# Shaping a nanobody against a GAF domain

A loop arginine stood out at the binding site on this GAF domain-containing protein from Oscillatoriales: four residues of the starting nanobody converged on it. All structures and outcomes described here were computed, and none was measured.

Target sequence: MSGDRLQTIVNRLTERLKRDVLIEKSLYDIREVVQSDRAVLYYFYRQWQGRVTCEMLSAIELSILGSTGPDECFNDEYAALYEAGRVRAITDIETEPIHQCHRLFLRSLKVRANLVVPILTKKGLWGLLVAHQCSGPRTWLRSDIEFMQQQADNIAMSPTVQDS

Starting nanobody: QVQLVESGGGLVQPGGSLRLSCAASGFTSDDYQYYWVRQAPGKGPEWLSHMALGSSYTKYTDSVKGRFTISRDNAKNTLYLQMNSLKPDDTAVYYCVAENYYAPDNMYWGQGTQVTVSS

Predicted complex (target, then binder):
Amino acid sequence: MSGDRLQTIVNRLTERLKRDVLIEKSLYDIREVVQSDRAVLYYFYRQWQGRVTCEMLSAIELSILGSTGPDECFNDEYAALYEAGRVRAITDIETEPIHQCHRLFLRSLKVRANLVVPILTKKGLWGLLVAHQCSGPRTWLRSDIEFMQQQADNIAMSPTVQDS
Amino acid sequence: QVQLVESGGGLVQPGGSLRLSCAASGFTSDDYQYYWVRQAPGKGPEWLSHMALGSSYTKYTDSVKGRFTISRDNAKNTLYLQMNSLKPDDTAVYYCVAENYYAPDNMYWGQGTQVTVSS
Repeated sequence: MSGDRLQTIVNRLTERLKRDVLIEKSLYDIREVVQSDRAVLYYFYRQWQGRVTCEMLSAIELSILGSTGPDECFNDEYAALYEAGRVRAITDIETEPIHQCHRLFLRSLKVRANLVVPILTKKGLWGLLVAHQCSGPRTWLRSDIEFMQQQADNIAMSPTVQDS
Repeated sequence: QVQLVESGGGLVQPGGSLRLSCAASGFTSDDYQYYWVRQAPGKGPEWLSHMALGSSYTKYTDSVKGRFTISRDNAKNTLYLQMNSLKPDDTAVYYCVAENYYAPDNMYWGQGTQVTVSS
């Protein structure tokens, strides 16, 4: 598939995802319940190349819509963990011993704390559902994690996600 | 210090069942997520299933979905993997793994238990 054709397909899917009422409600509910600075939907358009396709924010200047990732240190082993169901609940990217390339990537997005759950379909790891705290470190509660996992399962059932 | 010890492996015929156990000690329960992982000869590790402690959320890789079930008995501090409809391709060393949600990639591995499915 040519680069121009792939970009057109991804752009059209992004517009459909933005209009999906289930996705919109899920991101809104994350912001209300978890009260993170961002709730974002990361769609993998190629094996381990993703884009932020949807977001809900505490302030408009925090927008990262259309940002690409993950960084180069996201590898097949990390992907396999998320395909298995891994959750990451980083309290502070500056103090936790994480890969430096991952720290630099998150820092470039102004992230201090990062909660990541996978969005899993029959096709495997479709994307990531992510909550960011940008204002400072944040301890994620077990209830935050469970709520995010439930929202990821809801999003995975969306016709837009199932068809993509 | 967290320690994990697997047991319950063995030789079984195709179509048979086994239940693996993973006894955990030194364990603080609520901050960890759990996996069963297997490694067949000459292959890399395959992450089979995931469980959050105290949650109904469980996830499985497609190769075992519908045949394997992960569970936990909190009173005994023990994880289980129920394996049904076993196939020769399921032959591997099986490990249980614990990972803290909040800590970096610091995983605690059991020593493994051998499962052999002979046709």

The arginine was R86, with residues numbered sequentially along each chain. Every change was made to the best binder so far.

## 1. Q33I and L53Q

Binder Q33, in CDR1, lay against target R86 and V87 and hydrogen-bonded to the V87 backbone. The backbone of L53, in CDR2, bonded to target R142. Predicted binding regressed from the starting design. The nanobody adopted another pose, with I33 against target V21 and Q53 lacking a stable partner. Isoleucine has no side-chain hydrogen-bonding group, which may have cost the original anchoring.

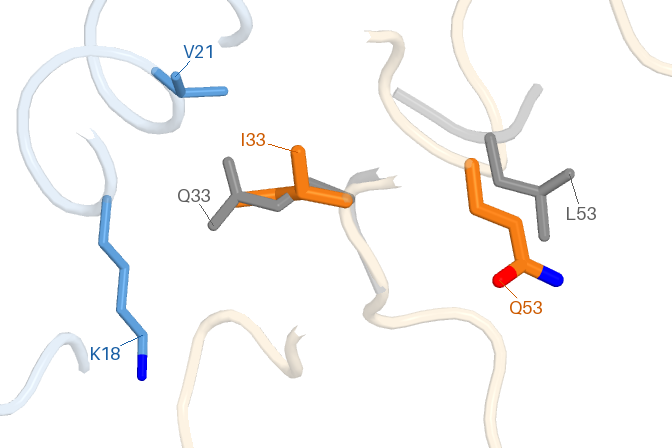
Q33I and L53Q near target K18 and V21, with the old binder laid onto the new pose (old side chains gray, new orange, target blue). Dashes in these pictures mark polar contacts in a single prediction; the text follows the consensus of the predictions, so the two can differ.

## 2. Y101L and D105G

In CDR3, Y101 rested on target V87 and I145 and paired backbone to backbone with A89, while D105 formed salt bridges with R86 and R88. Predicted affinity held roughly steady, and the starting design was retained. L101 kept V87 and the backbone bond, binder L53 picked up I145, and G105 only grazed R86. The two salt bridges appeared dispensable here.

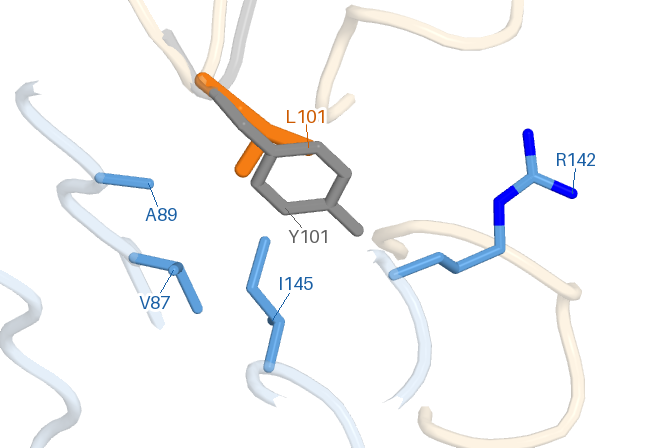
Y101L with target V87, A89, R142 and I145.

## 3. D30T, S55N and Y102K

The backbone of D30 bonded to target R142, and S55 brushed E146. Y102 lay against A89, W140 and I145, bonding to the W140 backbone. The computed verdict was unfavorable, and the changes were dropped. T30 and N55 held no lasting contacts, and K102 merely skimmed A89 and E96. New packing by binder L53 and Y57 apparently could not compensate, most plausibly for the lost aromatic ring.

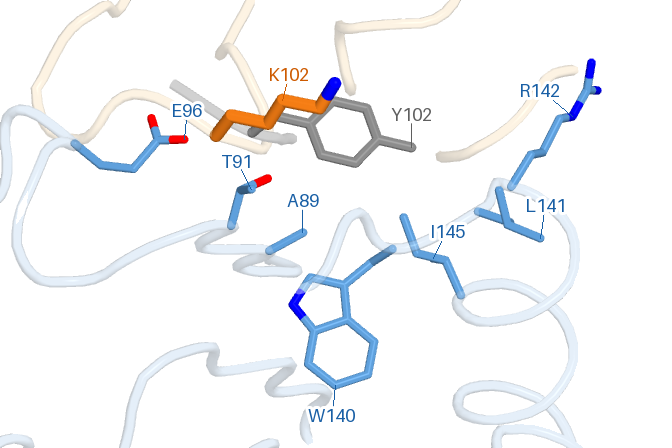
Y102K near target A89, E96, W140 and I145.

## 4. L53G and Y101F

L53 offered its backbone to target R142, and Y101 covered V87 and I145 while bonding to A89. The variant gained predicted affinity and became the best design so far. F101 kept the tyrosine's contacts and added packing on R142, which G53 only brushed. Removing the hydroxyl and the leucine side chain may have let the ring settle against the arginine, though neither change was tested alone.

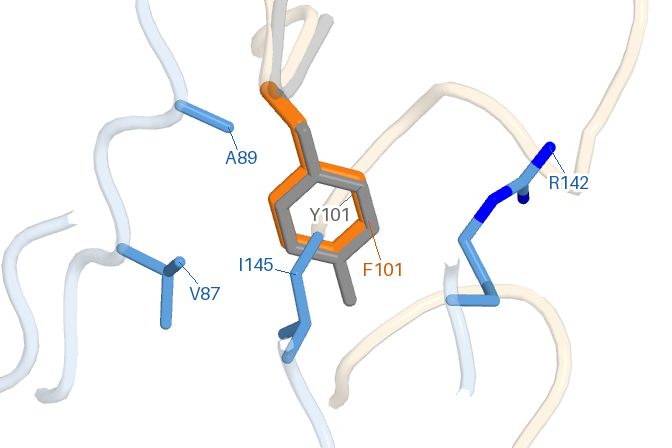
Y101F with target V87, A89, R142 and I145.

## 5. S29I, Y34F and D105G

S29 and Y34 had no persistent target contacts, and D105 now only skirted target Y78, R86 and R88. Modelled binding was severely impaired, so design 4 stood. I29 and F34 remained uninvolved, and G105 grazed R86. The contacts did not explain the loss. Since D105G had been tolerated in design 2, a disturbance of CDR1 shape was one possibility.

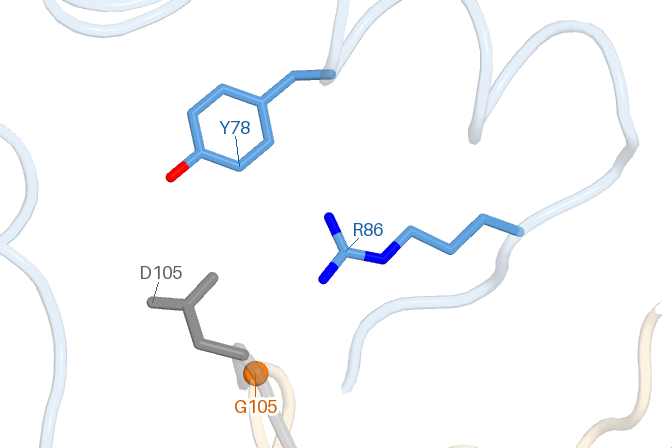
D105G with target Y78 and R86.

## 6. Q33E and A52N

Q33 still lay against target R86 and V87 and bonded to the V87 backbone, while A52 lightly touched Q149. Introducing the pair sharply lowered predicted binding, and it was discarded. No reliable pose emerged. Glutamate cannot donate a hydrogen bond as glutamine does, which might have outweighed any attraction to R86, but N52 could also have contributed.

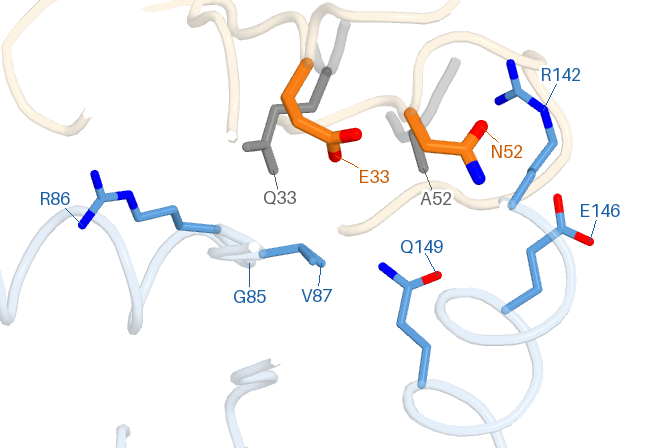
Q33E and A52N near target R86, V87, R142 and Q149.

## 7. Y35K, Y57G and N100S

Y35 rested on target A84, Y57 packed against and hydrogen-bonded to Q149 and D153, and N100 had no regular partner. The result was a large predicted regression from design 4, which remained the best so far. K35 and G57 scarcely reached L81 and Q149, respectively, and S100 stayed uninvolved. Binder W47 lost L81 and Y102 lost its packing on W140. Removing two rings probably cost more than a new salt bridge from binder D30 to R142 returned.

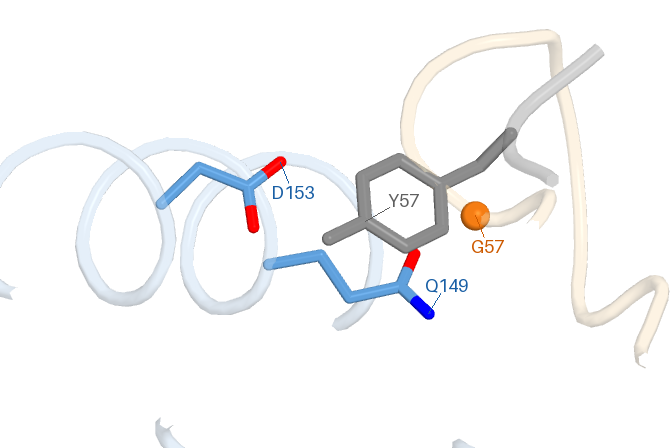
Y57G with target Q149 and D153.

## 8. A52I and A103S

Both alanines made only glancing contacts, A52 with target Q149 and A103 with E96. Computed affinity improved, and both changes were carried forward. I52 packed on V87 and R142, binder F101 gave up V87, and S103 lightly touched E96 and P97. The larger hydrophobic side chain plausibly filled space that alanine had left, although the serine's share was not isolated.

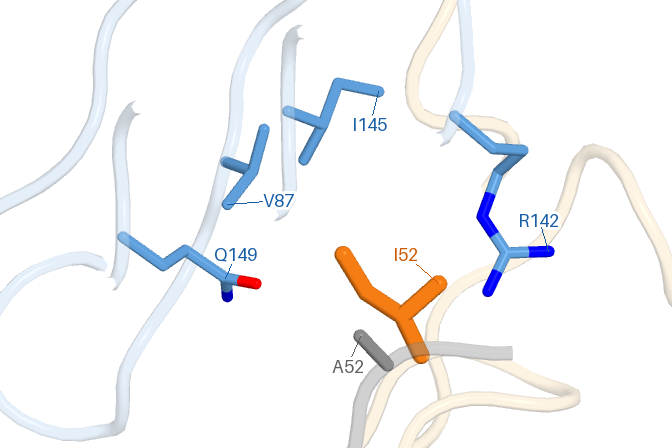
A52I with target V87, R142, I145 and Q149.

## 9. F101V and D105W

F101 lay on target R142 and I145 and bonded to the A89 backbone, while D105 loosely bordered Y78, R86, R88, I98 and H99. The predicted verdict was neutral, leaving design 8 in place. V101 kept the backbone bond and packed on V87, W105 met P97, and binder Y102 took up I145. As in design 2, a smaller hydrophobic residue at 101 seemed acceptable when a neighbor covered I145.

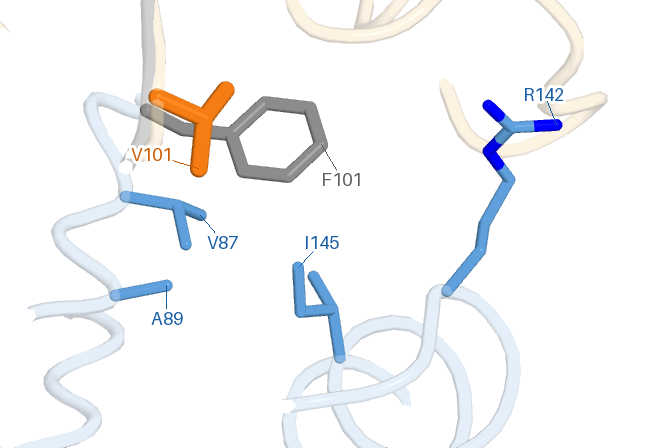
F101V with target V87, A89, R142 and I145.

## 10. E99M and Y102D

E99 formed a salt bridge with target R86, and Y102 rested on A89 and bonded to the W140 backbone. The variant lost predicted affinity and was set aside. M99 lay against R86 without pairing its charge, and D102 sat against the similarly negative E96. Binder Y35 gained backbone bonds to L81 and R86, but H50 lost A84 and F101 traded I145 for V87. Poorer charge matching was a likely cause.

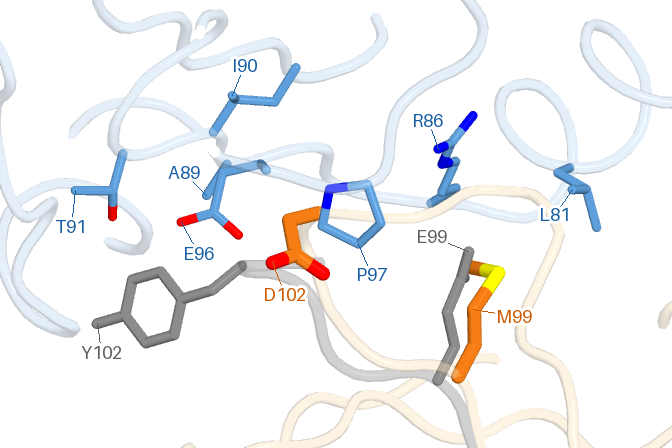
Y102D and E99M near target R86, A89 and E96.

## 11. Q33W and F101D

Q33 held the target's V87 backbone and lay against R86, while F101 covered R142 and I145 and bonded to A89. Modelled binding was greatly impaired, and design 8 stood. No trustworthy pose was found. Tryptophan may have crowded the R86 loop, and aspartate would have put a charge beside nonpolar I145.

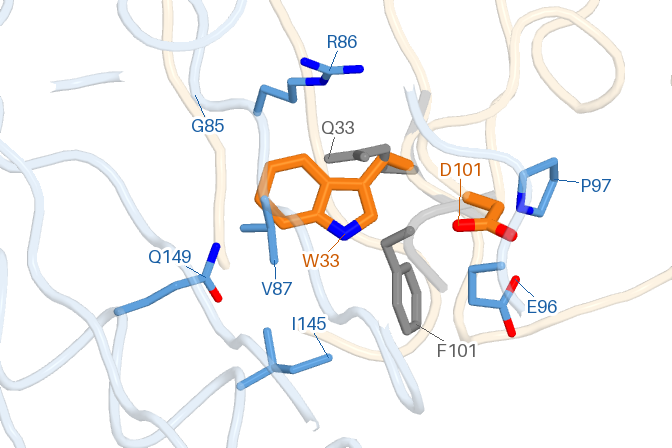
Q33W and F101D laid onto the earlier design's pose, near target R86, V87 and I145.

## 12. Y35N, H50F and F101K

Y35 touched target A84 and R86, H50 lay on A84 and G85 and bonded to the G85 backbone, and F101 sat on R142 and I145. These changes steeply lowered predicted binding and were not kept. The complex could not be placed with confidence. Phenylalanine lacks histidine's hydrogen-bonding nitrogens, and lysine could have repelled R142, but the effects were inseparable.

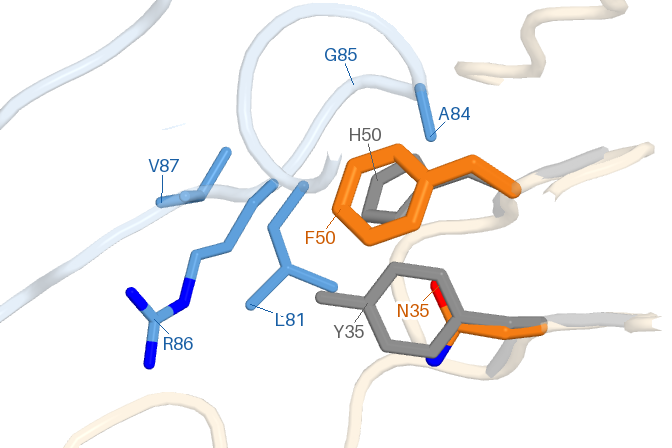
H50F and Y35N laid onto the earlier design's pose, near target A84, G85 and R86.

## 13. Y35L and F101S

Y35 bordered target A84 and R86, and F101 covered R142 and I145. Predicted binding fell far below design 8, which was retained. Again the pose was uncertain. Serine could in principle preserve the backbone bond to A89, so lost nonpolar bulk at 101, the missing ring at 35, or both seemed likelier causes.

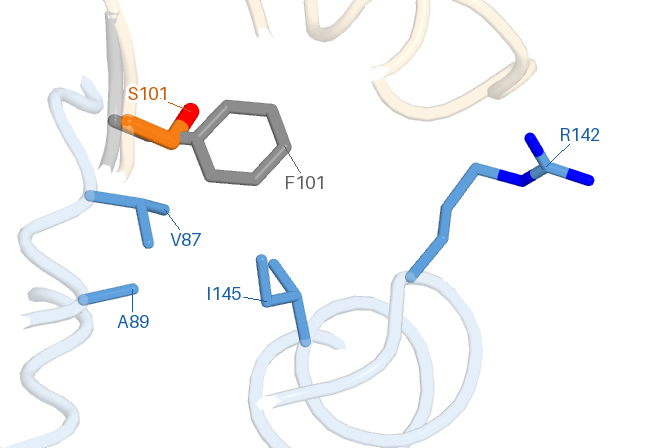
F101S with target V87, A89, R142 and I145.

## 14. Y57F, T58I and M107P

Y57 lay along target Q149 and Q150 and bonded to the Q150 backbone, T58 had no stable contact, and M107 touched L81. Computed affinity improved, making this the best design so far. F57 extended its packing to E146, while neither I58 nor P107 engaged the target. The ring apparently mattered more than its hydroxyl, though the other two changes may have helped by shaping their loops.

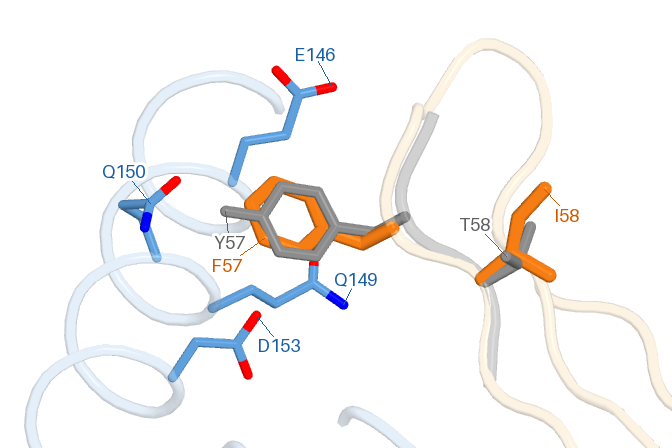
Y57F and T58I near target E146, Q149, Q150 and D153.

## 15. Y35H and H50T

Y35 rested on target L81 and A84, and H50 lay on A84 and G85, bonding to the G85 backbone. The predicted verdict was strongly unfavorable, and the pair was rejected. No dependable pose remained. The smaller side chains may have left L81 and A84 poorly covered and the G85 backbone out of reach.

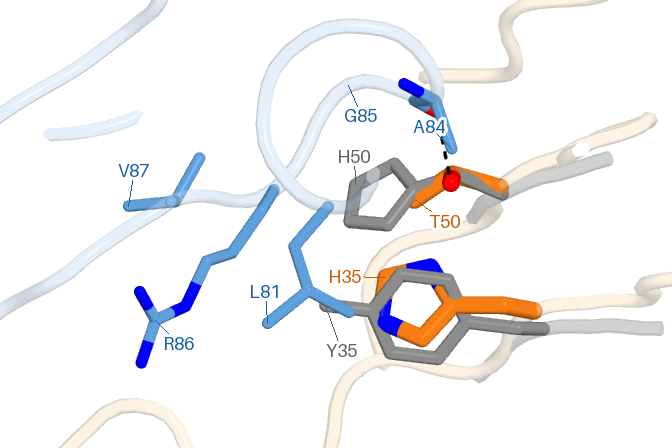
H50T and Y35H near target L81, A84 and G85.

## What the target wants from a binder

Design 14 was the best overall, with a confidently modelled interface and far better predicted binding than the start. It carried A52I, L53G, Y57F, T58I, Y101F, A103S and M107P.

Final nanobody: QVQLVESGGGLVQPGGSLRLSCAASGFTSDDYQYYWVRQAPGKGPEWLSHMIGGSSFIKYTDSVKGRFTISRDNAKNTLYLQMNSLKPDDTAVYYCVAENFYSPDNPYWGQGTQVTVSS

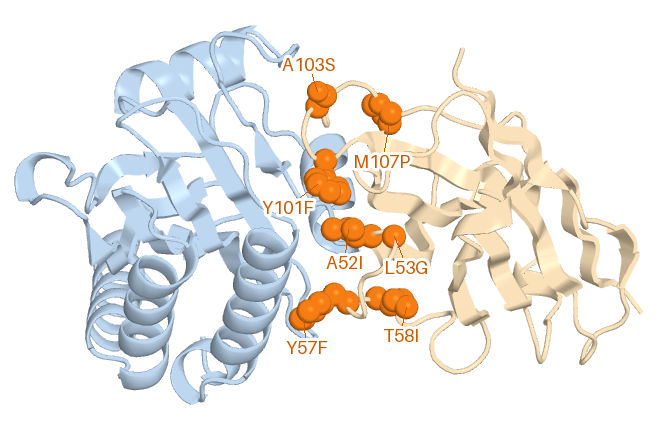
The final complex, with the target pale blue, the binder pale orange and side chains that differ from the start as orange spheres.

The predictions favored hydrogen bonds to the target's backbone: binder H50 to G85, Q33 to V87, F101 to A89 and Y102 to W140. Around these they favored nonpolar cover, with binder Y35 and W47 over L81 and A84, I52 on V87, and F57 along E146 to Q150. Position 101 suited a hydrophobic residue, with phenylalanine lying on R142 and I145. Salt bridges joined binder E99 to R86, K59 to D153 and D105 to R88, although position 105 tolerated glycine and tryptophan.

Because changes always came in groups, the cautions remained inferences. The predictions argued against replacing binder Q33, Y35 or H50, placing a charged or small polar residue at 101, or exchanging the ring at 102 for a charge, notably an acid beside target E96.